Side-chain preferences of a minibinder against a PIN domain protein

A phenylalanine on a target helix, surrounded by five binder side chains, is the most distinctive residue of this site. The target is a predicted nucleic acid-binding protein from Pseudomonadota that contains a PIN domain, and the binder is a 73-residue minibinder. All structures and binding effects here are computed, so experiments might show something different.

Target sequence: MATKNERSRNRRRSEGDARRVGRALLMSCVVDTNLLIYFLADAVDESVLQRIEQALRDQARISVITRMEVLGWRGHTDDSRARARFLLDQLDEIALTSPVVERVIEIRSSLAIKLPDAIIAASALIENLPLMTPNIADFKRVPGLVLMDPFAA

Starting binder: QPLSNEELEEFLEERSGNPFFKKLLKFYKKYMKKGRKLRRFYRVIILILAAKGGEFDFSELEELIDSDEDEDE

Computed backbone of the complex, before any changes:
């Protein structure tokens, strides 16, 4: 008759291996407006494009403000805007919910930061996700925000 | 390294037992038959759709690609 304690002795062998292997399925990020514009315009080095692409494949999220800024970018043709809209429609979007709005107010009450950037930062903070951005200097001032720099490597 | 057209095709073929990946492969091959390379943007879209899975109506994507082909006519 097996005792209850034999279950605890037989711990860990497969559990430990699963933890070490399962990295990418648990990692998502918020991608900022400028990176999506760079991706759409093919305007950065291949290594940076690949990092943006990987984030998109890992189901990156965007703020609703990013949709507004990407689709309102004056550099679009009608065709390029349609392609951008199709891409954005495939991504999970973080709405301006009351918690996000309150976090924007907190950030802007204590930092001189542009409203679109505050919305993006607040969105990442509320979702507990890192923010992928080239603008490290602007965002590093936001307490608690984890940053990913696609140009650093 | 970017995923080449050939690598994308192999990726989809390996998974084509799943009906959604079979649809993605059929869509991909439609453009390869014309002797064309699928542009990076659309390869990335296919990879995003593959990661999402589920049901998807490809008619909008087809319209987008067809419009792109006619842009310089």
């Amino acid at each position: 008759m097996a005792t209850k304690n034999e279950r605890s002795r037989n711990r860990r062998r497969s559990e430990g291996d699963a933890r070490r292997v399962g990295r990418a399925l648990l990692m998502s990020c918020v991608v900022d407006t400028n990176l999506l514009i760079y991706f759409l315009a093919d305007a950065v080095d291949e290594s940076v494009l690949q990092r943006i692409e990987q984030a998109l494949r890992d189901q990156a999220r965007i703020s609703v403000i990013t949709r507004m800024e990407v689709l309102g970018w004056r550099g679009h043709t009608d065709d390029s805007r349609a392609r951008a809209r199709f891409l954005l429609d495939q991504l999970d979007e973080i709405a301006l919910t009351s918690p996000v709005v309150e976090r924007v107010i907190e950030i802007r009450s204590s930092l001189a930061i542009k409203l679109p950037d505050a919305i993006i930062a607040a969105s990442a903070l509320i979702e507990n996700l890192p923010l992928m951005t080239p603008n490290i200097a602007d965002f590093k001032r936001v307490p608690g925000l984890v940053l990913m720099d696609p140009f650093a490597a | 390294q970017p995923l080449s057209n050939e690598e994308l095709e192999e990726f989809l073929e390996e998974r084509s037992g799943n009906p959604f990946f079979k649809k993605l492969l059929k869509f991909y091959k439609k453009y390869m038959k014309k002797g064309r390379k699928l542009r990076r943007f659309y390869r990335v879209i296919i990879l995003i759709l593959a990661a999402k899975g589920g049901e998807f109506d490809f008619s909008e994507l087809e319209e987008l690609i067809d419009s792109d082909e006619d842009e310089d006519e």

Binder helix 3 lies across target Phe39, Leu40, Leu56 and Leu87, while helix 4 helps cover that phenylalanine, target Phe86. Each design adds mutations to the template, meaning the best binder so far, and they carry forward only where stated.

Design 1. Introducing Arg39→Tyr and Phe41→Ser into the binder lowers its predicted affinity for the target. In helix 3, Phe41 rests against target Leu40, Arg83 and Leu87, whereas serine only grazes the area. Tyr39 gains a contact with target Arg83, as does binder Tyr42. Losing the phenyl ring probably outweighs these gains, although the mutations are not tested separately.

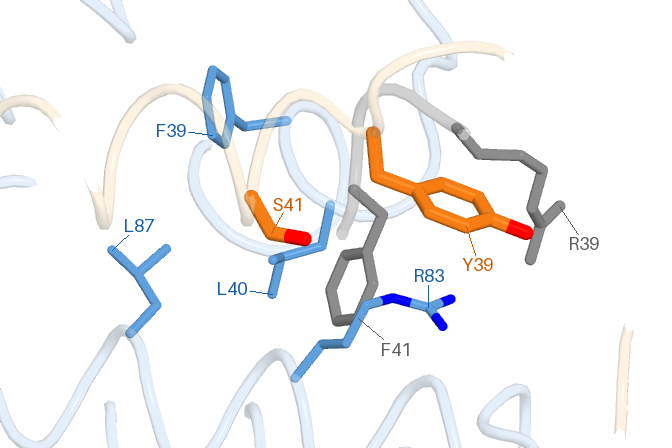
Phe41→Ser and Arg39→Tyr near target Phe39, Leu40, Arg83 and Leu87, with old side chains gray, new ones orange and target residues blue. Only one of the repeated predictions is pictured each time, with dashes for its possible hydrogen bonds; the text counts only contacts that most of the models share.

Design 2. Together, Arg40→His, Leu47→Gln and Lys52→Asn are likely to be highly detrimental to binding relative to the template. The original helix 3 residues supply, respectively, salt bridges to target Glu46 and Glu53, packing against target Arg57, and a hydrogen bond to the backbone of target Gln90. The variant cannot be placed reliably, so which loss matters most is unclear.

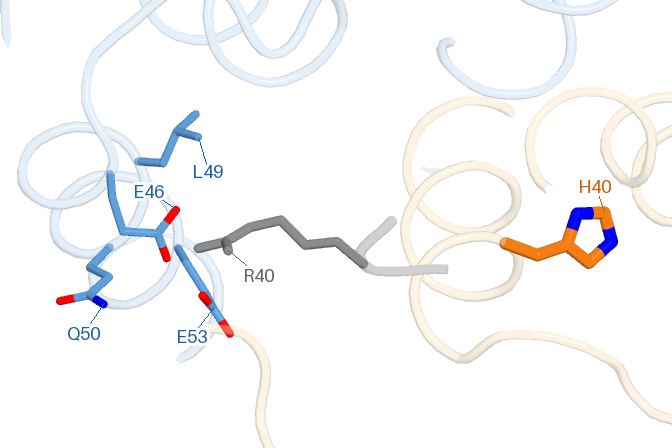
Arg40→His, overlaid on the template's pose, near target Glu46, Leu49, Gln50 and Glu53.

Design 3. When Leu3→Met is introduced into the template, predicted binding improves. Leucine in this N-terminal loop has no stable target contact, and methionine merely brushes target Arg57. The benefit may be indirect, since binder Arg36 and Lys37 now engage target Asp42, and binder Leu38 meets target Arg83. Met3 carries forward.

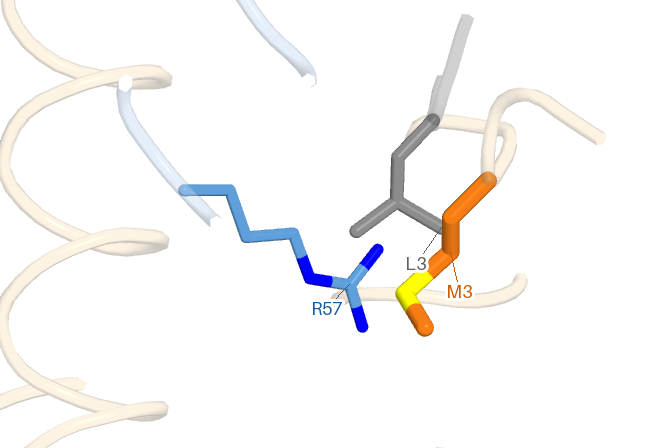
Leu3→Met near target Arg57, with the earlier binder overlaid on the new pose.

Design 4. Introducing Leu38→Val, Lys52→Thr and Glu55→Leu sharply lowers the binder's computed affinity. In the template, Leu38 contacts target Arg83 and Lys52 bonds to target Gln90, while loop residue Glu55 has no lasting partner on the target. No dependable binding geometry emerges. Two shorter, β-branched residues in helix 3 could cost both reach and helix stability.

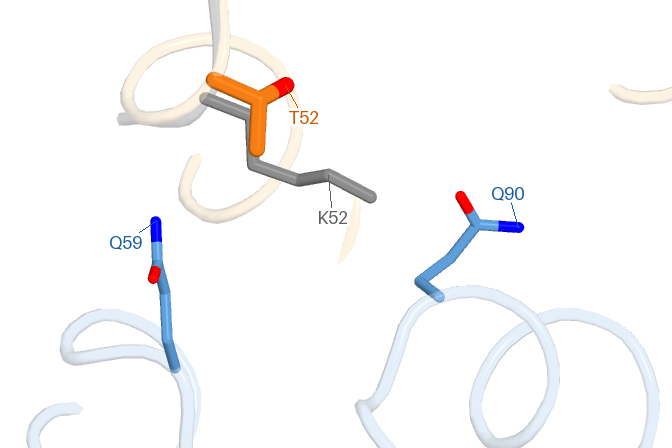
Lys52→Thr near target Gln59 and Gln90.

Design 5. The pair Arg43→Tyr and Lys52→Asn is likely detrimental to binding. In helix 3, Tyr43 still touches target Glu53 but cannot form arginine's salt bridge. Asn52 moves its hydrogen bond from the backbone of target Gln90 to target Gln59. Each mutation removes a long, positive side chain, and either could account for the decline.

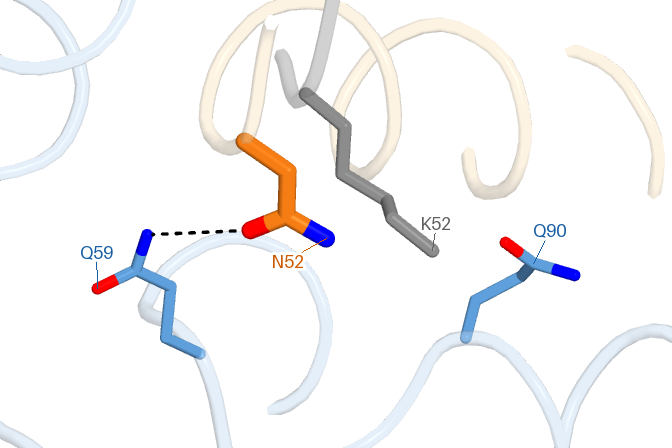
Lys52→Asn near target Gln59 and Gln90.

Design 6. When Pro2→Ser enters the template, modelled binding holds steady. This loop position trades packing against target Gln50 for a hydrogen bond to target Glu53, apparently an even exchange. The template keeps proline.

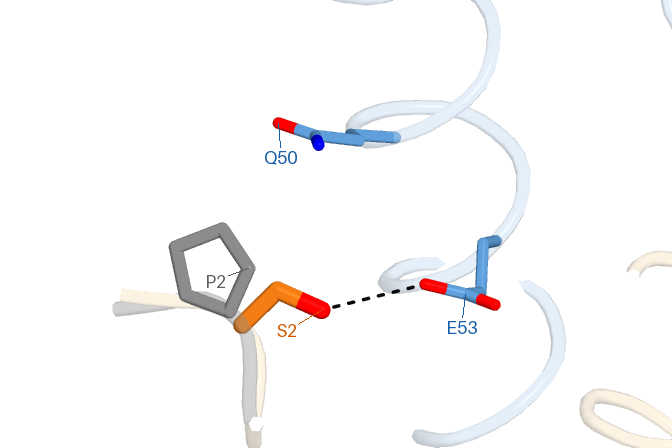
Pro2→Ser near target Gln50 and Glu53.

Design 7. Introducing Lys37→Gly raises the binder's predicted affinity. The helix 3 lysine lies against target Ala41 and Asp42, whereas glycine scarcely reaches the aspartate. These reduced contacts do not explain the gain. Gly37 joins the template.

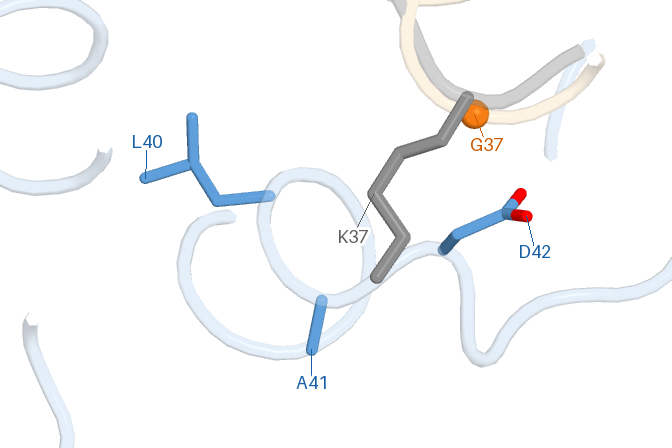
Lys37→Gly near target Leu40, Ala41 and Asp42.

Design 8. Relative to the template, Arg40→Met is likely detrimental to binding. From helix 3, the arginine forms salt bridges with target Asp42 and Glu46, bonds to the backbone of target Val44 and leans on target Leu49. Methionine retains only the leucine contact, suggesting that this acidic patch needs a positive hydrogen-bond donor.

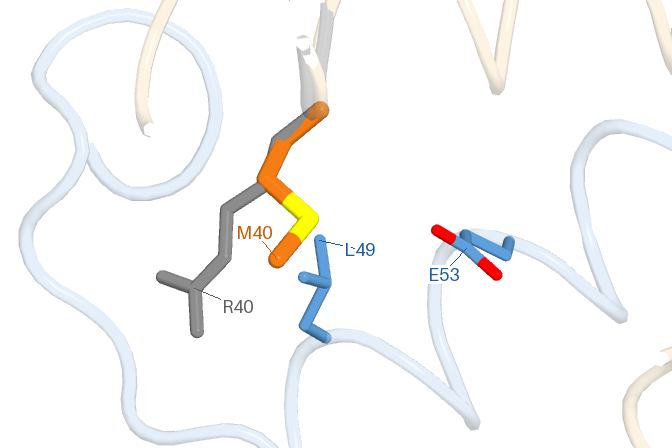
Arg40→Met near target Leu49 and Glu53, with the earlier binder overlaid on the new pose.

Design 9. When Arg40→Ala and Leu49→Val are introduced, predicted binding declines. Alanine likewise touches target Leu49 but forfeits arginine's polar interactions. Further along helix 3, binder Val49 loses the leucine's faint contact with target Gln90. The result fits a need for charge at position 40, though the valine may contribute.

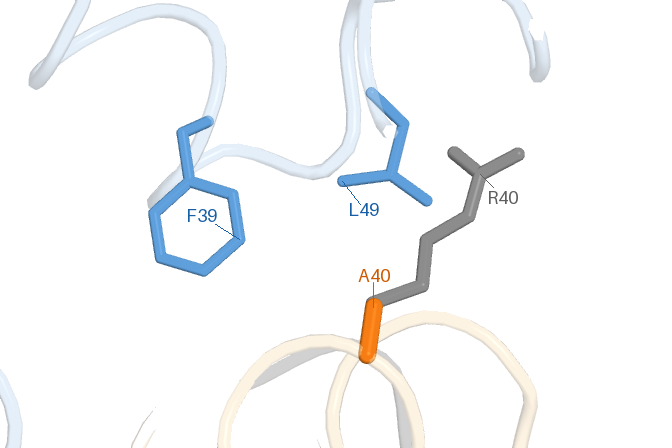
Arg40→Ala near target Phe39 and Leu49, with the earlier binder overlaid on the new pose.

Design 10. Introducing Val44→Leu and Lys52→Arg lowers the binder's expected affinity. Leu44, in the middle of helix 3, keeps valine's contacts with target Phe39, Glu53 and Leu56 and adds target Leu87. Arg52 preserves the charge but loses the hydrogen bond to target Gln90. Crowding at position 44, the missing bond, or both could be responsible.

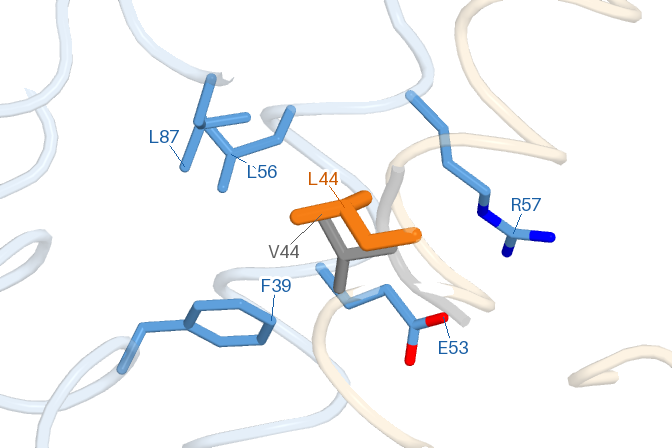
Val44→Leu near target Phe39, Glu53, Leu56, Arg57 and Leu87.

Design 11. Leu38→Arg with Glu60→Asp is likely unfavorable for binding. Arg38 still lies against target Arg83 but brings two positive charges together, and the shorter Asp60 in helix 4 nearly loses touch with target Phe86. The salt bridge from binder Asp68 to target Arg83 also disappears. Repulsion and thinner packing are both plausible causes.

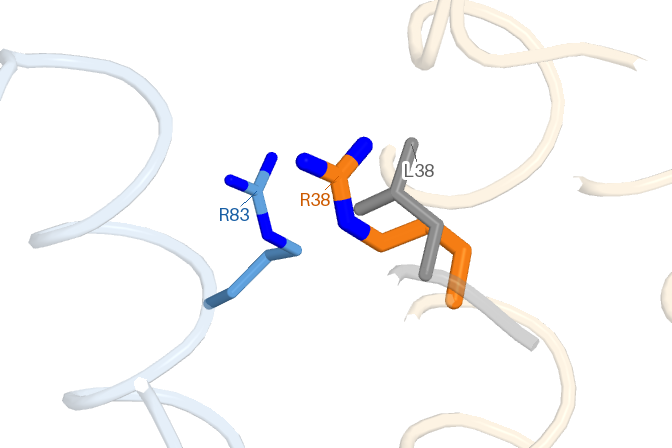
Leu38→Arg beside target Arg83.

Design 12. When Phe41→Asp is introduced, computed binding declines steeply. The variant has no trustworthy placement on the target. Aspartate puts a small, charged group where the ring meets target Leu40, Arg83 and Leu87, and burying that charge against two leucines probably costs more than the nearby arginine can repay.

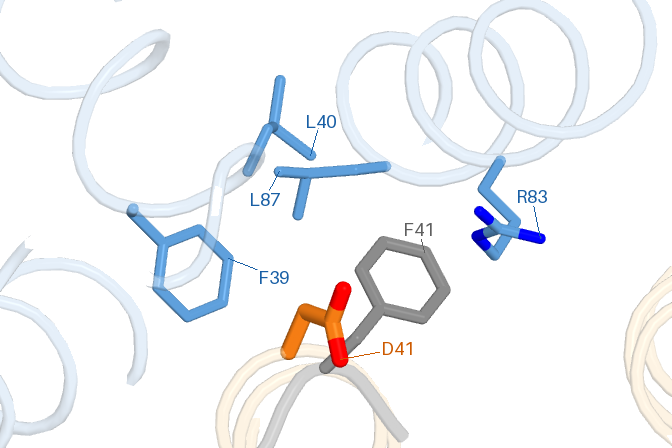
Phe41→Asp, overlaid on the template's pose, near target Phe39, Leu40, Arg83 and Leu87.

Design 13. Introducing Asp68→Glu lowers predicted affinity. Both acids in this C-terminal loop pair with target Arg83, and glutamate even avoids aspartate's closeness to target Asp79, so local contacts offer no explanation. Changes elsewhere may matter: binder Glu60 approaches the like-charged target Asp89, and binder Pro2 leaves target Gln50.

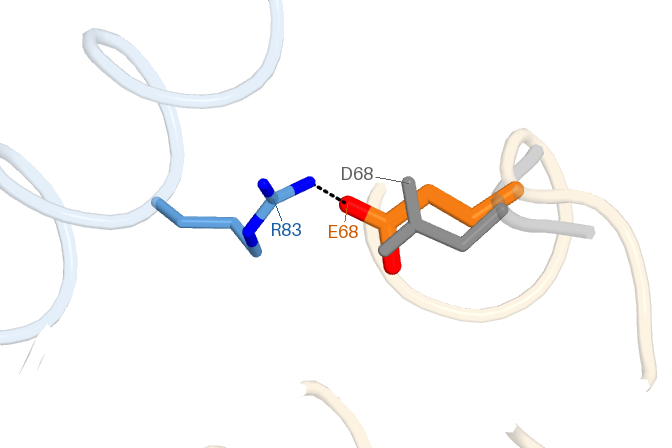
Asp68→Glu beside target Arg83.

Design 14. Leu38→Tyr is likely detrimental to binding relative to the template. Tyrosine maintains leucine's contact with target Arg83, but binder Phe41 separates from target Leu40 and Leu87, and binder Arg36 loses its salt bridge to target Asp42. The larger ring appears to displace its neighbors.

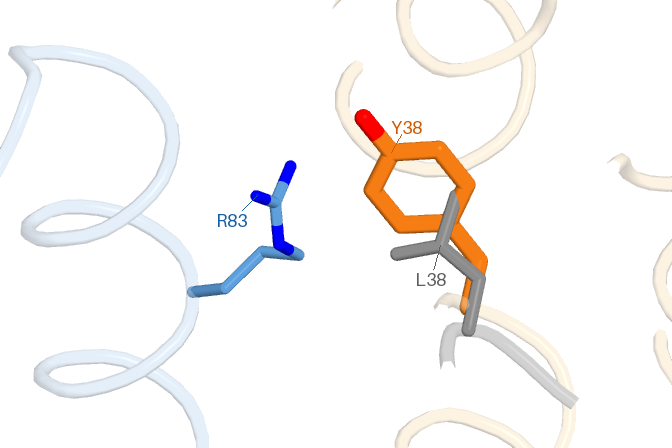
Leu38→Tyr beside target Arg83.

Design 15. When Gly37→Lys and Val44→Ala are introduced, modelled binding improves. The binder shifts, and Lys37 again meets target Ala41 and Asp42, though close to the positive target Arg83. Ala44 keeps target Phe39 while giving up target Glu53 and Leu56. This sequence differs from design 3 only by Ala44 and outranks it, which points to alanine, perhaps because it lets helix 3 settle differently. Both mutations carry forward.

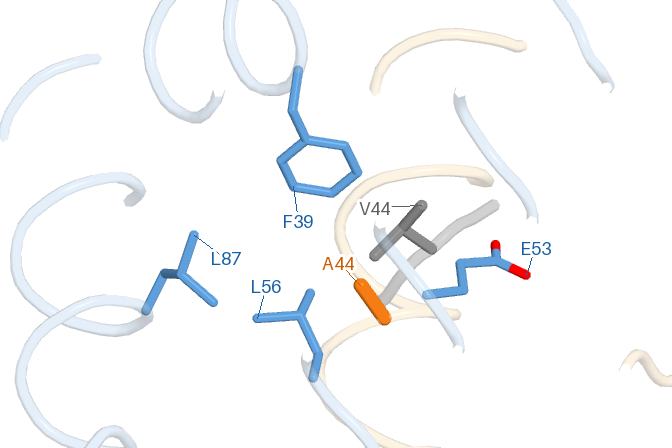
Val44→Ala near target Phe39, Glu53, Leu56 and Leu87.

Design 16. Introducing Leu64→Val greatly lowers the binder's predicted affinity. Leucine spans target Ala82, Arg83 and Phe86 from helix 4, whereas valine reaches only the phenylalanine. Its shorter reach and weaker helix preference may loosen this side of the interface.

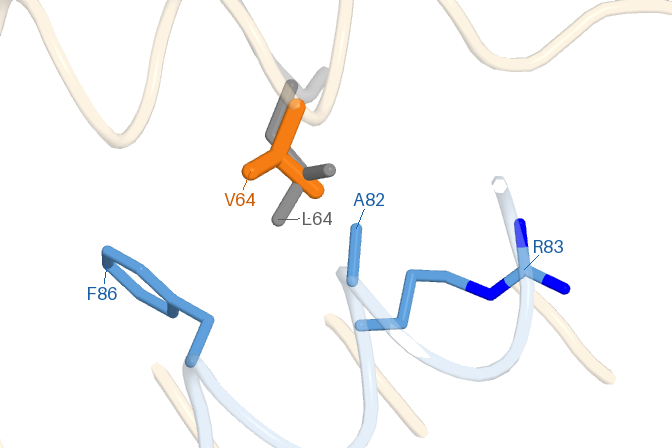
Leu64→Val near target Ala82, Arg83 and Phe86.

Design 17. Phe27→Ile, Tyr31→Met and Phe41→Tyr are together likely beneficial for binding. Tyr41 keeps a ring against target Leu40 and Arg83, loses target Leu87 and adds a hydrogen bond to the backbone of target Arg83. Binder Arg40 moves from target Asp42 and Val44 toward target Phe39 and Glu53. Positions 27 and 31, in helix 2, make no consistent target contact before or after. The new hydrogen bond may help, but its effect is not isolated. All three mutations are retained.

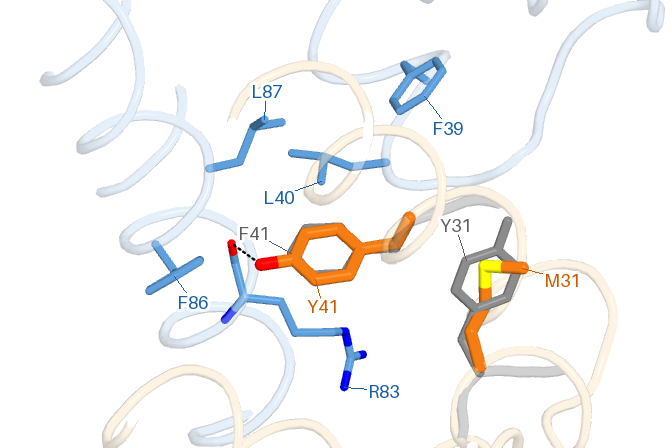
Phe41→Tyr and Tyr31→Met, shown with target Phe39, Leu40, Arg83, Phe86 and Leu87.

Design 17 is the best of the series, with a confidently modelled interface and far better predicted binding than the starting binder. It carries Leu3→Met, Phe27→Ile, Tyr31→Met, Phe41→Tyr and Val44→Ala.

Final binder: QPMSNEELEEFLEERSGNPFFKKLLKIYKKMMKKGRKLRRYYRAIILILAAKGGEFDFSELEELIDSDEDEDE

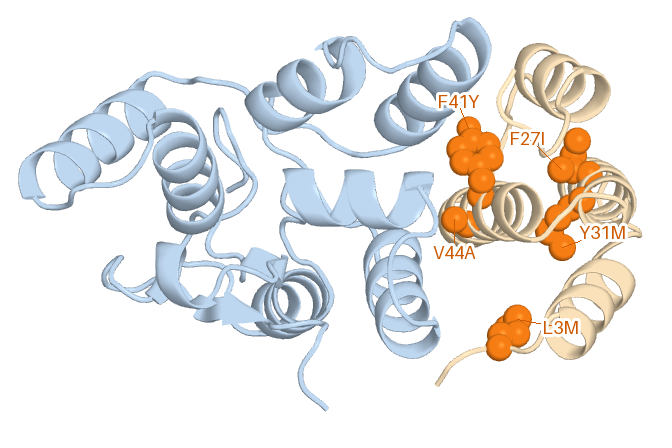
The final complex, with the target pale blue, the binder pale orange and side chains that differ from the start as orange spheres.

Against this target, the predictions favor a nonpolar binder face edged with complementary charges. At its center they favor an aromatic ring at position 41, a small side chain at 44, and leucines at 38 and 64 against the target helix bearing Arg83 and Phe86. Binder Ile45, Ile48, Phe56 and Leu61 complete the packing but are not varied. At the edges, the predictions prefer Arg40 facing the target's acidic patch, aspartate over glutamate at 68, and methionine over leucine at 3. Support for Arg43 and Lys52 comes only from combined mutations. The changes they disfavor are a small polar or acidic residue at 41, loss of positive charge at 40, a bulky ring at 38 and a shorter side chain at 64.